The target was 40S ribosomal protein S25 from Lotharella.

Target sequence: MVSKKSTRKITNLNTTFSKKISNLSPMIKNDILKEIKLKKVFTSLSISCLLNIKHSIILHIIEKLMFEKHLILIQYSTKEKFYILINPDII

Starting nanobody, numbered sequentially along the chain: QVQLVESGGGLVQPGGSLRLSCAASRSVSSNDVMGWYRQAPGKERESVASHNGNGIINYADSVKGRFTISRDNAKNTVYLQMNSLKPEDTAVYYCTTFSPRRITVSWGQGTQVTVSS

Predicted structure:
Amino acid sequence: MVSKKSTRKITNLNTTFSKKISNLSPMIKNDILKEIKLKKVFTSLSISCLLNIKHSIILHIIEKLMFEKHLILIQYSTKEKFYILINPDII
Amino acid sequence: QVQLVESGGGLVQPGGSLRLSCAASRSVSSNDVMGWYRQAPGKERESVASHNGNGIINYADSVKGRFTISRDNAKNTVYLQMNSLKPEDTAVYYCTTFSPRRITVSWGQGTQVTVSS
Repeated sequence: MVSKKSTRKITNLNTTFSKKISNLSPMIKNDILKEIKLKKVFTSLSISCLLNIKHSIILHIIEKLMFEKHLILIQYSTKEKFYILINPDII
Repeated sequence: QVQLVESGGGLVQPGGSLRLSCAASRSVSSNDVMGWYRQAPGKERESVASHNGNGIINYADSVKGRFTISRDNAKNTVYLQMNSLKPEDTAVYYCTTFSPRRITVSWGQGTQVTVSS
């Protein structure tokens, strides 16, 4: 029963996501934060593909981290955004 | 990873000008981004200006019309001309390079800019 959410999020993420993003599982959030902390410099798509988590969920977490001043943005082009973790104390 | 050395900071009166320079220790790809960030005491690091290798230049709204970024690829150097300086521009200014291919970033040690009468 434990960790089924991580397995289910990989397999059934679209169904879980069609509910509200505000109800995002703490386990899914922690997986995303752990990967961000490891990479330090990343794209939203790179995290989405690596963890097999829907891109819109990754963008939501990034938006929150940007608001809380943990990330800075490098806008390379109109379509290419790169993020840098400057404050590693992310929850 | 490239080393970056900033210069040109200092103390200046409001309304004055400074020109910052940042030289890279080795060749920077023409596709790499070179840019400037700043951090005032007790505040978050924020973007000031960036110069992409594809010719796109970005400025923070707070500096548009006053600051001009330019780049000399032959010298691996980026410049920030800062005009009409205000006390709120007081910060440590950091040079950055970013490689979109390698997804790597380098930071300089920073140069202090102080705008005070």

Every structure and binding outcome described here was computed rather than measured.

The binder with N52->T + I56->L was predicted to bind about as avidly as the starting design, which remained the reference. Both substitutions lay in CDR2. Neither design could be placed on the target with confidence, so there were no reliable contacts to compare.

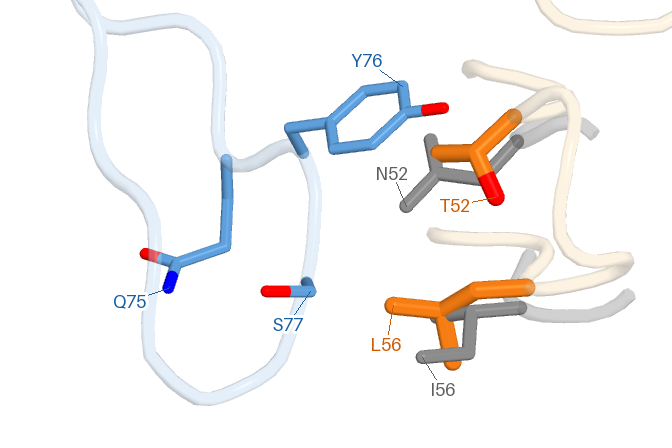
N52->T + I56->L near target Q75, Y76 and S77, with old side chains in gray, new ones in orange and target residues in blue. Throughout, dashed lines are the polar contacts of just the one model drawn; the text goes by what most predictions agree on, which may be fewer bonds.

N31->P + F98->Y, in CDR1 and CDR3 respectively, disfavored binding in the prediction and was dropped. Proline restricts the backbone, and tyrosine adds a hydroxyl to the ring, but with no dependable binding geometry, neither could be blamed.

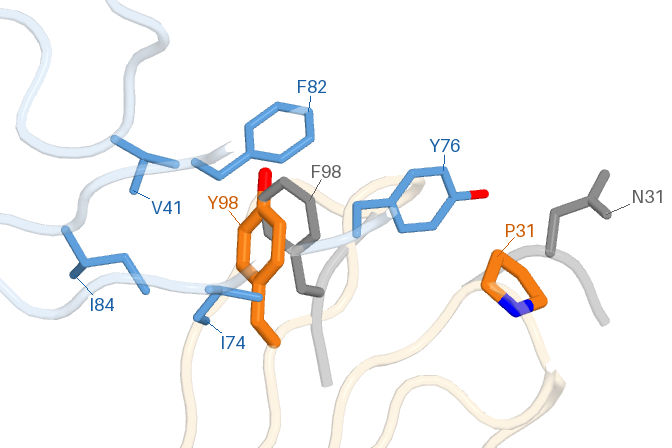
F98->Y + N31->P, with target V41, I74, Y76, F82 and I84.

When N58->S + F98->S went into the binder, predicted affinity fell. A CDR2 amide and the CDR3 ring had each given way to a small polar side chain. The binder's position stayed uncertain, leaving the decline unexplained.

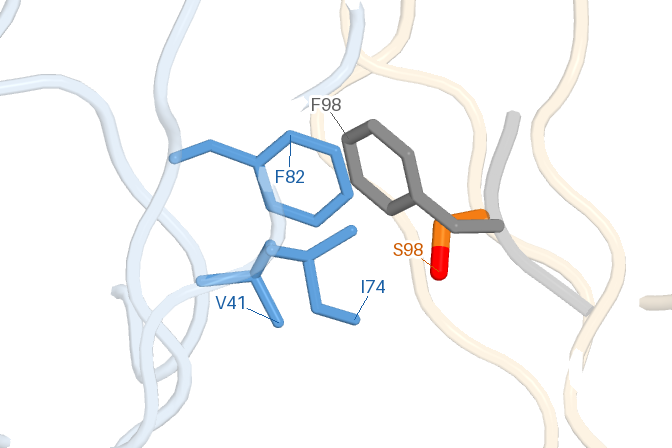
F98->S beside target V41, I74 and F82.

With I56->L + F98->Y, modelled binding was diminished, again without a trustworthy complex. F98->Y had now appeared in two losing variants, which cast suspicion on it, although it was never tested alone.

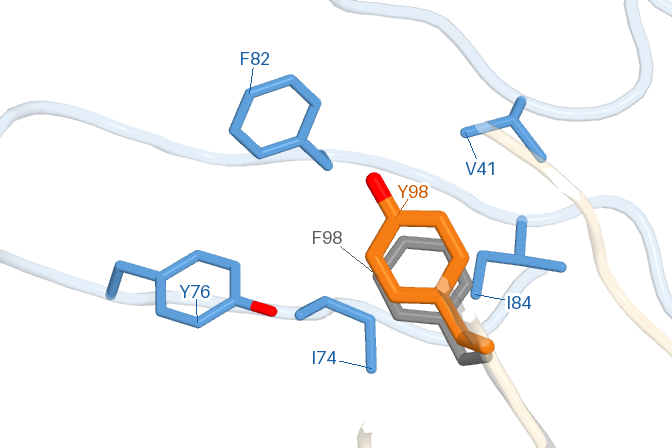
F98->Y with target V41, I74, Y76, F82 and I84, the old binder overlaid on the new pose.

Carrying N31->Q + P100->S, the binder was expected to bind less readily. The variant lengthened a CDR1 amide and removed a proline that may have stiffened CDR3, but it yielded no reliable contacts to test that idea against.

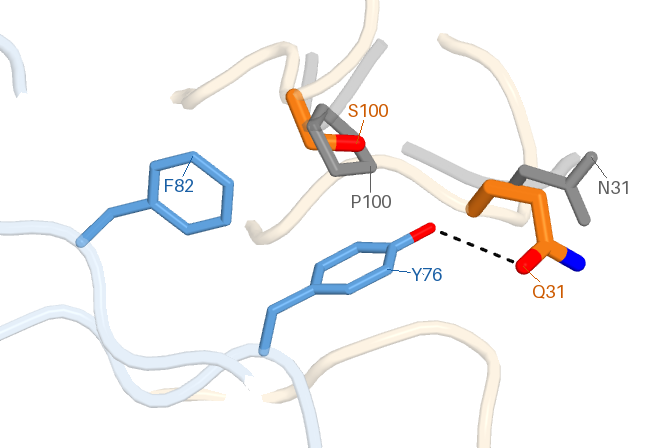
P100->S + N31->Q near target Y76 and F82.

For N52->L + P100->M, the prediction was looser binding. These flexible hydrophobic side chains in CDR2 and CDR3 did not settle the binder onto the target, and the starting design was still the reference.

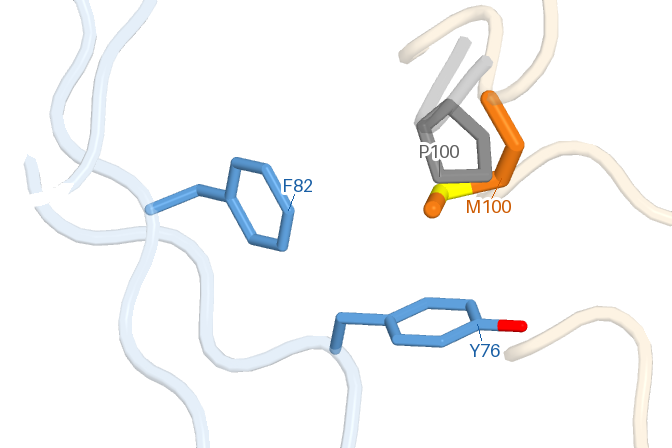
P100->M with target Y76 and F82, the old binder superimposed on the new pose.

The binder with N31->T + F98->L + V105->F was predicted to bind far more avidly and became the reference. A well-defined complex appeared for the first time. In CDR3, L98 packed against target I74 and F82, while F105 lay against target V41, I74 and I84. In CDR1, T31 made a backbone hydrogen bond to target Y76.

These CDR3 contacts were all nonpolar and mostly on the target's strands. A smaller side chain at 98 and a larger one at 105 plausibly fitted that surface and shielded it from water, though the three substitutions could not be credited separately.

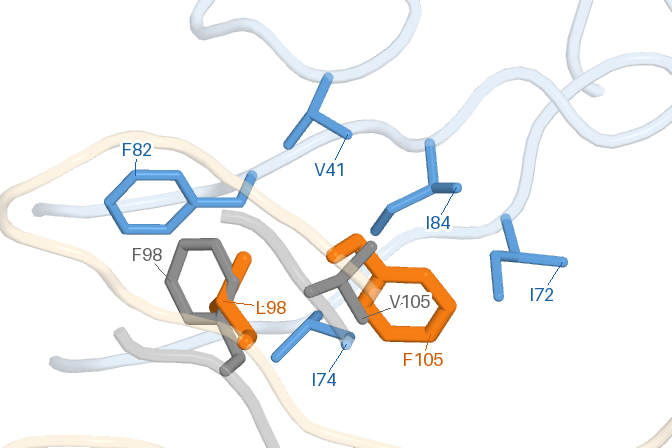
V105->F + F98->L against target V41, I72, I74, F82 and I84.

V33->P + L98->T + F105->Y strongly disfavored modelled binding and was discarded. In the reference, V33 of CDR1 had rested on target Y76, while L98 and F105 covered the hydrophobic strands. The variant had no convincing placement. Hydroxyl groups probably suited that greasy surface poorly, and the proline may also have disturbed CDR1.

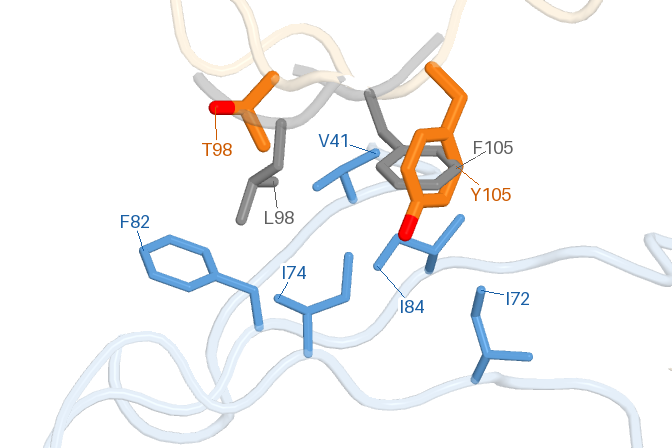
F105->Y + L98->T with target V41, I72, I74, F82 and I84, the variant overlaid on the earlier design's pose.

When N54->G + I103->R was introduced, predicted affinity held, and the reference stood. N54 in CDR2 had packed on target Y76 and hydrogen-bonded to its backbone, whereas glycine made no lasting contact. In CDR3, I103 had touched target V41, F42 and F82, and arginine kept V41 and F82, presumably through the nonpolar part of its side chain. Binder F105 traded target V41 for I72. The N54 contacts thus seemed dispensable here, unless the other changes made up for them.

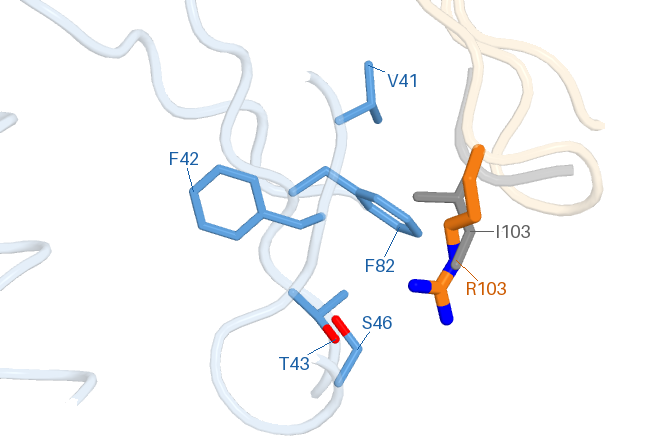
I103->R beside target V41, F42, T43, S46 and F82.

With I56->L + L98->F + F105->V, computed binding was greatly diminished, and the variant was rejected. I56 had only grazed target Y76, but the other substitutions restored the starting residues at two well-packed positions, and the defined complex vanished. Since binder T31 was still present, the earlier gain probably depended on one or both CDR3 substitutions.

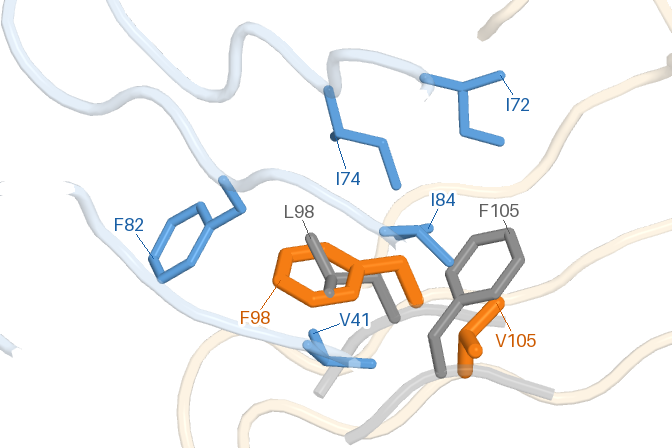
L98->F + F105->V with target V41, I72, I74, F82 and I84.

Carrying L98->D + F105->Y, the binder was expected to bind much less readily and was set aside. It could no longer be positioned reliably. Aspartate put a charge where leucine had met target I74 and F82, and tyrosine added a hydroxyl where phenylalanine had met target V41, I74 and I84. Burying such groups without polar partners is costly, a likely reason for the loss.

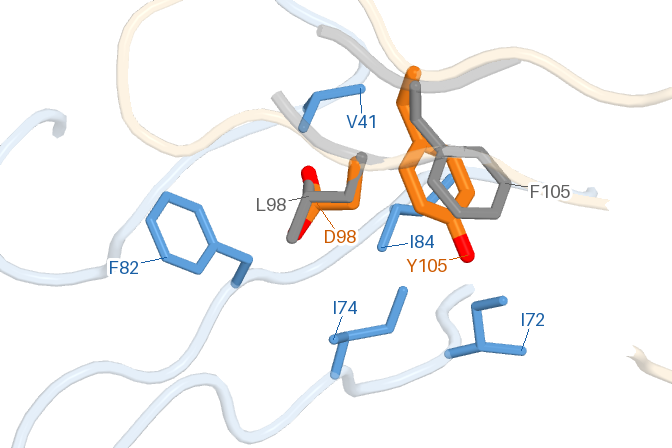
F105->Y + L98->D near target V41, I72, I74, F82 and I84, the variant superimposed on the earlier design's pose.

For G53->I + I103->M, the prediction was tighter binding, and this variant became the reference. G53 in CDR2 had scarcely reached target Y76, but isoleucine packed against it. Methionine preserved the contacts of I103 with target V41, F42 and F82, while binder F105 moved from target V41 to I72. Binder N52 and N54 lost their hydrogen bonds to the backbone of target Y76. Improved nonpolar packing may have outweighed those bonds, though either substitution could have supplied it.

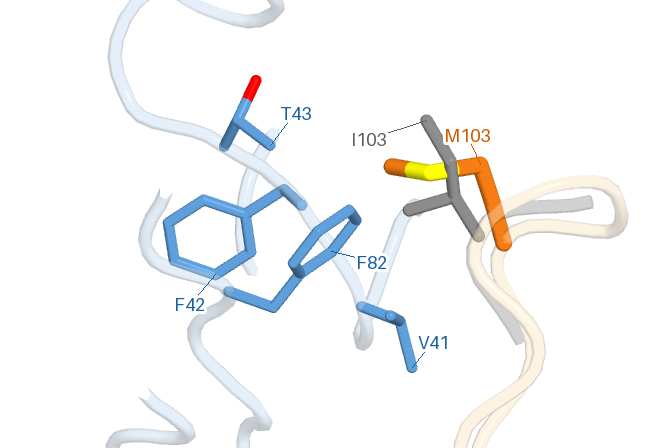
I103->M against target V41, F42, T43 and F82.

The binder with L98->I + F105->W was predicted to bind far less avidly than the new reference and was not kept. It sat differently on the target. Residue 98 left target I74 and F82 for I84, and residue 105 left I72 and I74 to lie against K40, I84 and L85. Binder V33 lost target Y76, and framework residues Y37 and E44 lost target I72 and K69.

New contacts, from binder Y37 to target I86 and from binder N52 to target I74, did not compensate. Both replacements were hydrophobic, so shape probably mattered too: isoleucine branches closer to the backbone than leucine, and tryptophan is bulkier than phenylalanine.

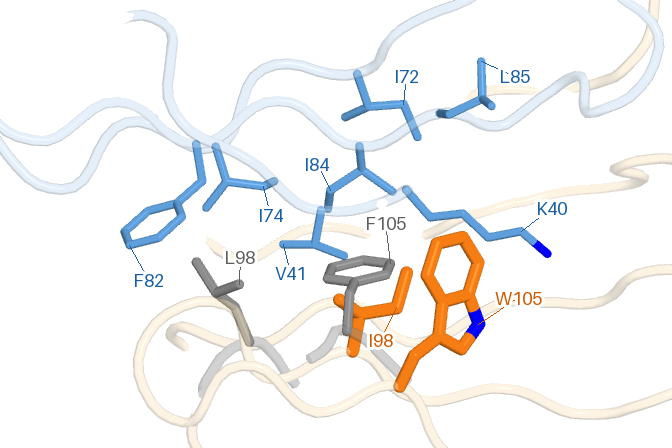
F105->W + L98->I with target K40, V41, I72, I74, F82, I84 and L85.

T31->V + L98->M + F105->L sharply disfavored binding in the model and was abandoned. No dependable complex remained. The bond from T31 to target Y76 had used the backbone, which valine could in principle also offer. The likelier cause lay over the target's strands, where a more flexible chain replaced L98 and the flat ring of F105 was gone.

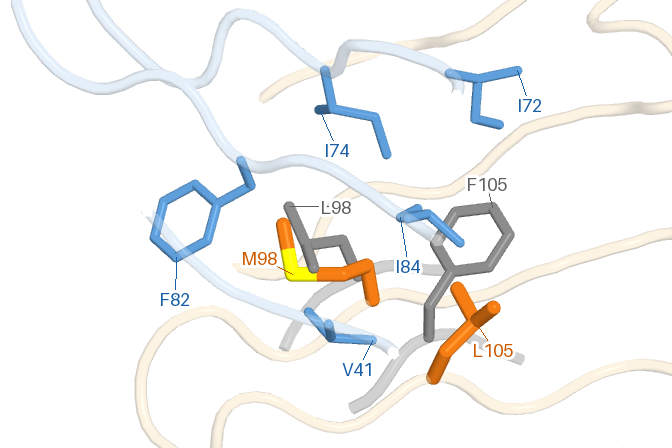
L98->M + F105->L near target V41, I72, I74, F82 and I84.

When I53->G + I56->N + F105->V was put in, predicted affinity fell steeply, so the reference was unchanged. Glycine gave up the packing of I53 on target Y76. Valine at 105 touched target V41 and I84 but missed I72 and I74, which phenylalanine had covered. N56, replacing an isoleucine with no stable contact, hydrogen-bonded to the backbone of target Y76, as did binder N52, which also packed on that residue. An earlier reference had managed with G53, making the missing ring the stronger suspect.

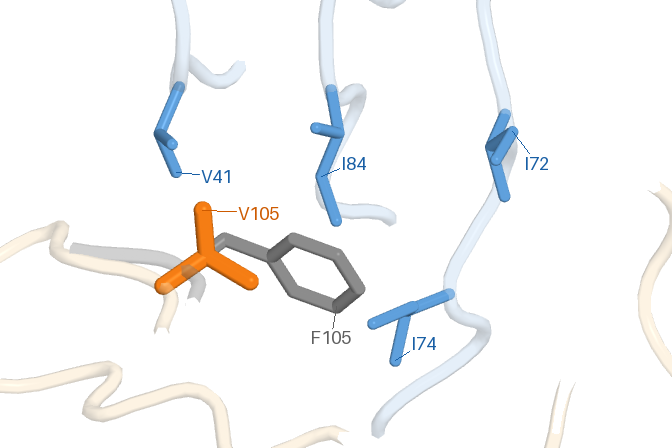
F105->V beside target V41, I72, I74 and I84.

With T31->W + I56->G, modelled binding was enhanced, and the variant took over as the reference. W31 kept the backbone hydrogen bond to target Y76, and position 56 had no consistent contact before or after. The differences appeared among other binder residues: N52 packed on target Y76 and bonded to its backbone, N54 gained a hydrogen bond to it, and I53 no longer packed there. Glycine may have let CDR2 settle differently, but the direct contacts of the substituted residues did not explain the gain.

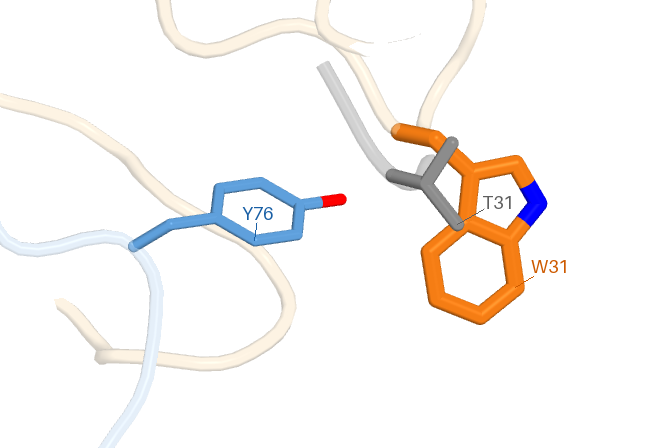
T31->W next to target Y76.

Carrying N54->M + M103->V + T104->W, the binder was expected to bind far less readily, and the changes were dropped. Its placement became uncertain. N54 had packed on and hydrogen-bonded to target Y76, M103 had lain against target F42 and F82, and T104 had only brushed target V41. Because removing N54 had been tolerated earlier, a short valine or a crowding tryptophan in CDR3 was a plausible cause, although methionine at 54 could not be cleared.

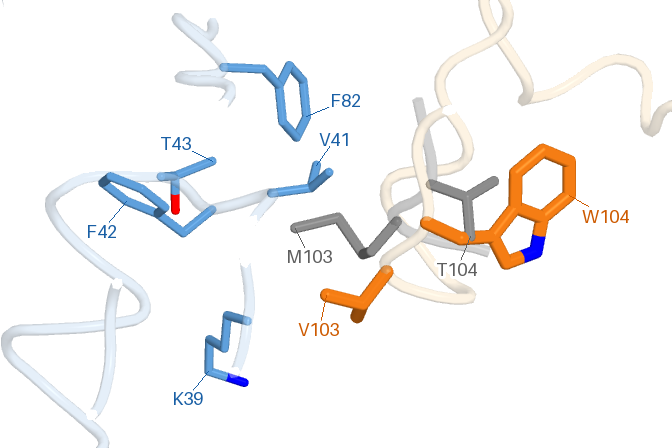
M103->V + T104->W with target K39, V41, F42, T43 and F82.

For W31->S + G55->L + M103->F, the prediction was tighter binding, and all three were carried forward. Serine retained the backbone bond to target Y76, suggesting that position 31 needed no large side chain. G55 in CDR2 had hardly met target Y76, whereas leucine packed along Q75, Y76 and S77. F103 kept methionine's contacts with target F42 and F82 and added V41 and T43. The hydrogen bond from binder N54 moved to the backbone of target Y76. Broader packing at both sites probably helped, in unknown proportions.

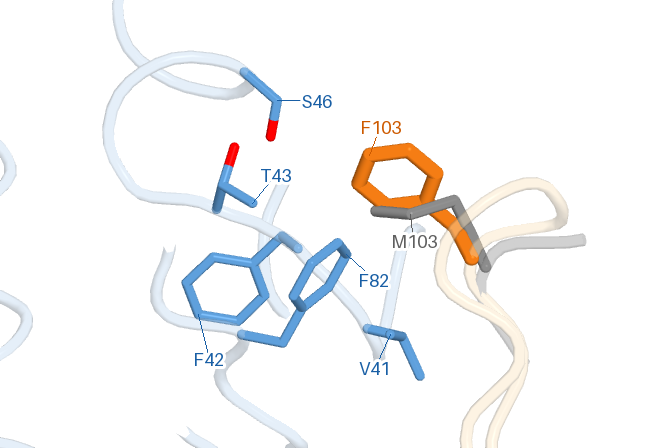
M103->F against target V41, F42, T43, S46 and F82.

That variant was the best overall, with a confidently modelled interface and far stronger predicted binding than the start. Its net changes were N31->S + G53->I + G55->L + I56->G + F98->L + I103->F + V105->F.

Final sequence: QVQLVESGGGLVQPGGSLRLSCAASRSVSSSDVMGWYRQAPGKERESVASHNINLGINYADSVKGRFTISRDNAKNTVYLQMNSLKPEDTAVYYCTTLSPRRFTFSWGQGTQVTVSS

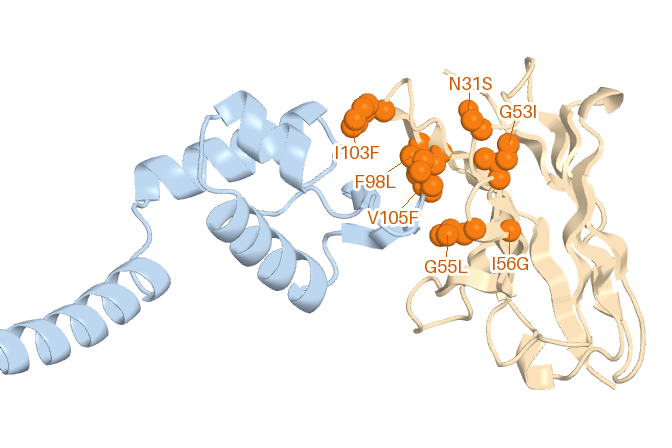
The whole final complex, with the target in pale blue, the binder in pale orange and side chains that differ from the start as orange spheres.

The predictions favored a binder that covered the target's hydrophobic strands with well-fitted CDR3 side chains: leucine at 98 against target I74 and F82, and phenylalanine at 105 against target I72, I74 and I84. Position 103 was more accommodating, with phenylalanine in the best design spanning target V41, F42, T43 and F82. Framework Y37 and W107 added packing on target I72, and E44 on target K69.

The other favored anchor was the target's Y76 loop. Binder V33, P100 and L55 provided nonpolar packing there, the asparagines at 52 and 54 supplied hydrogen bonds to the target backbone, and position 31 bonded through its own backbone with varied side chains. Glycine at 56 accompanied an improvement without a contact of its own.

Above all, the predictions argued against disturbing L98 and F105. Every variant that replaced F105, usually together with L98, was computed to bind far worse, whether the replacements were polar, charged or merely hydrophobic with a different shape. Since the substitutions always came in combination, this supported the pair more firmly than either residue alone.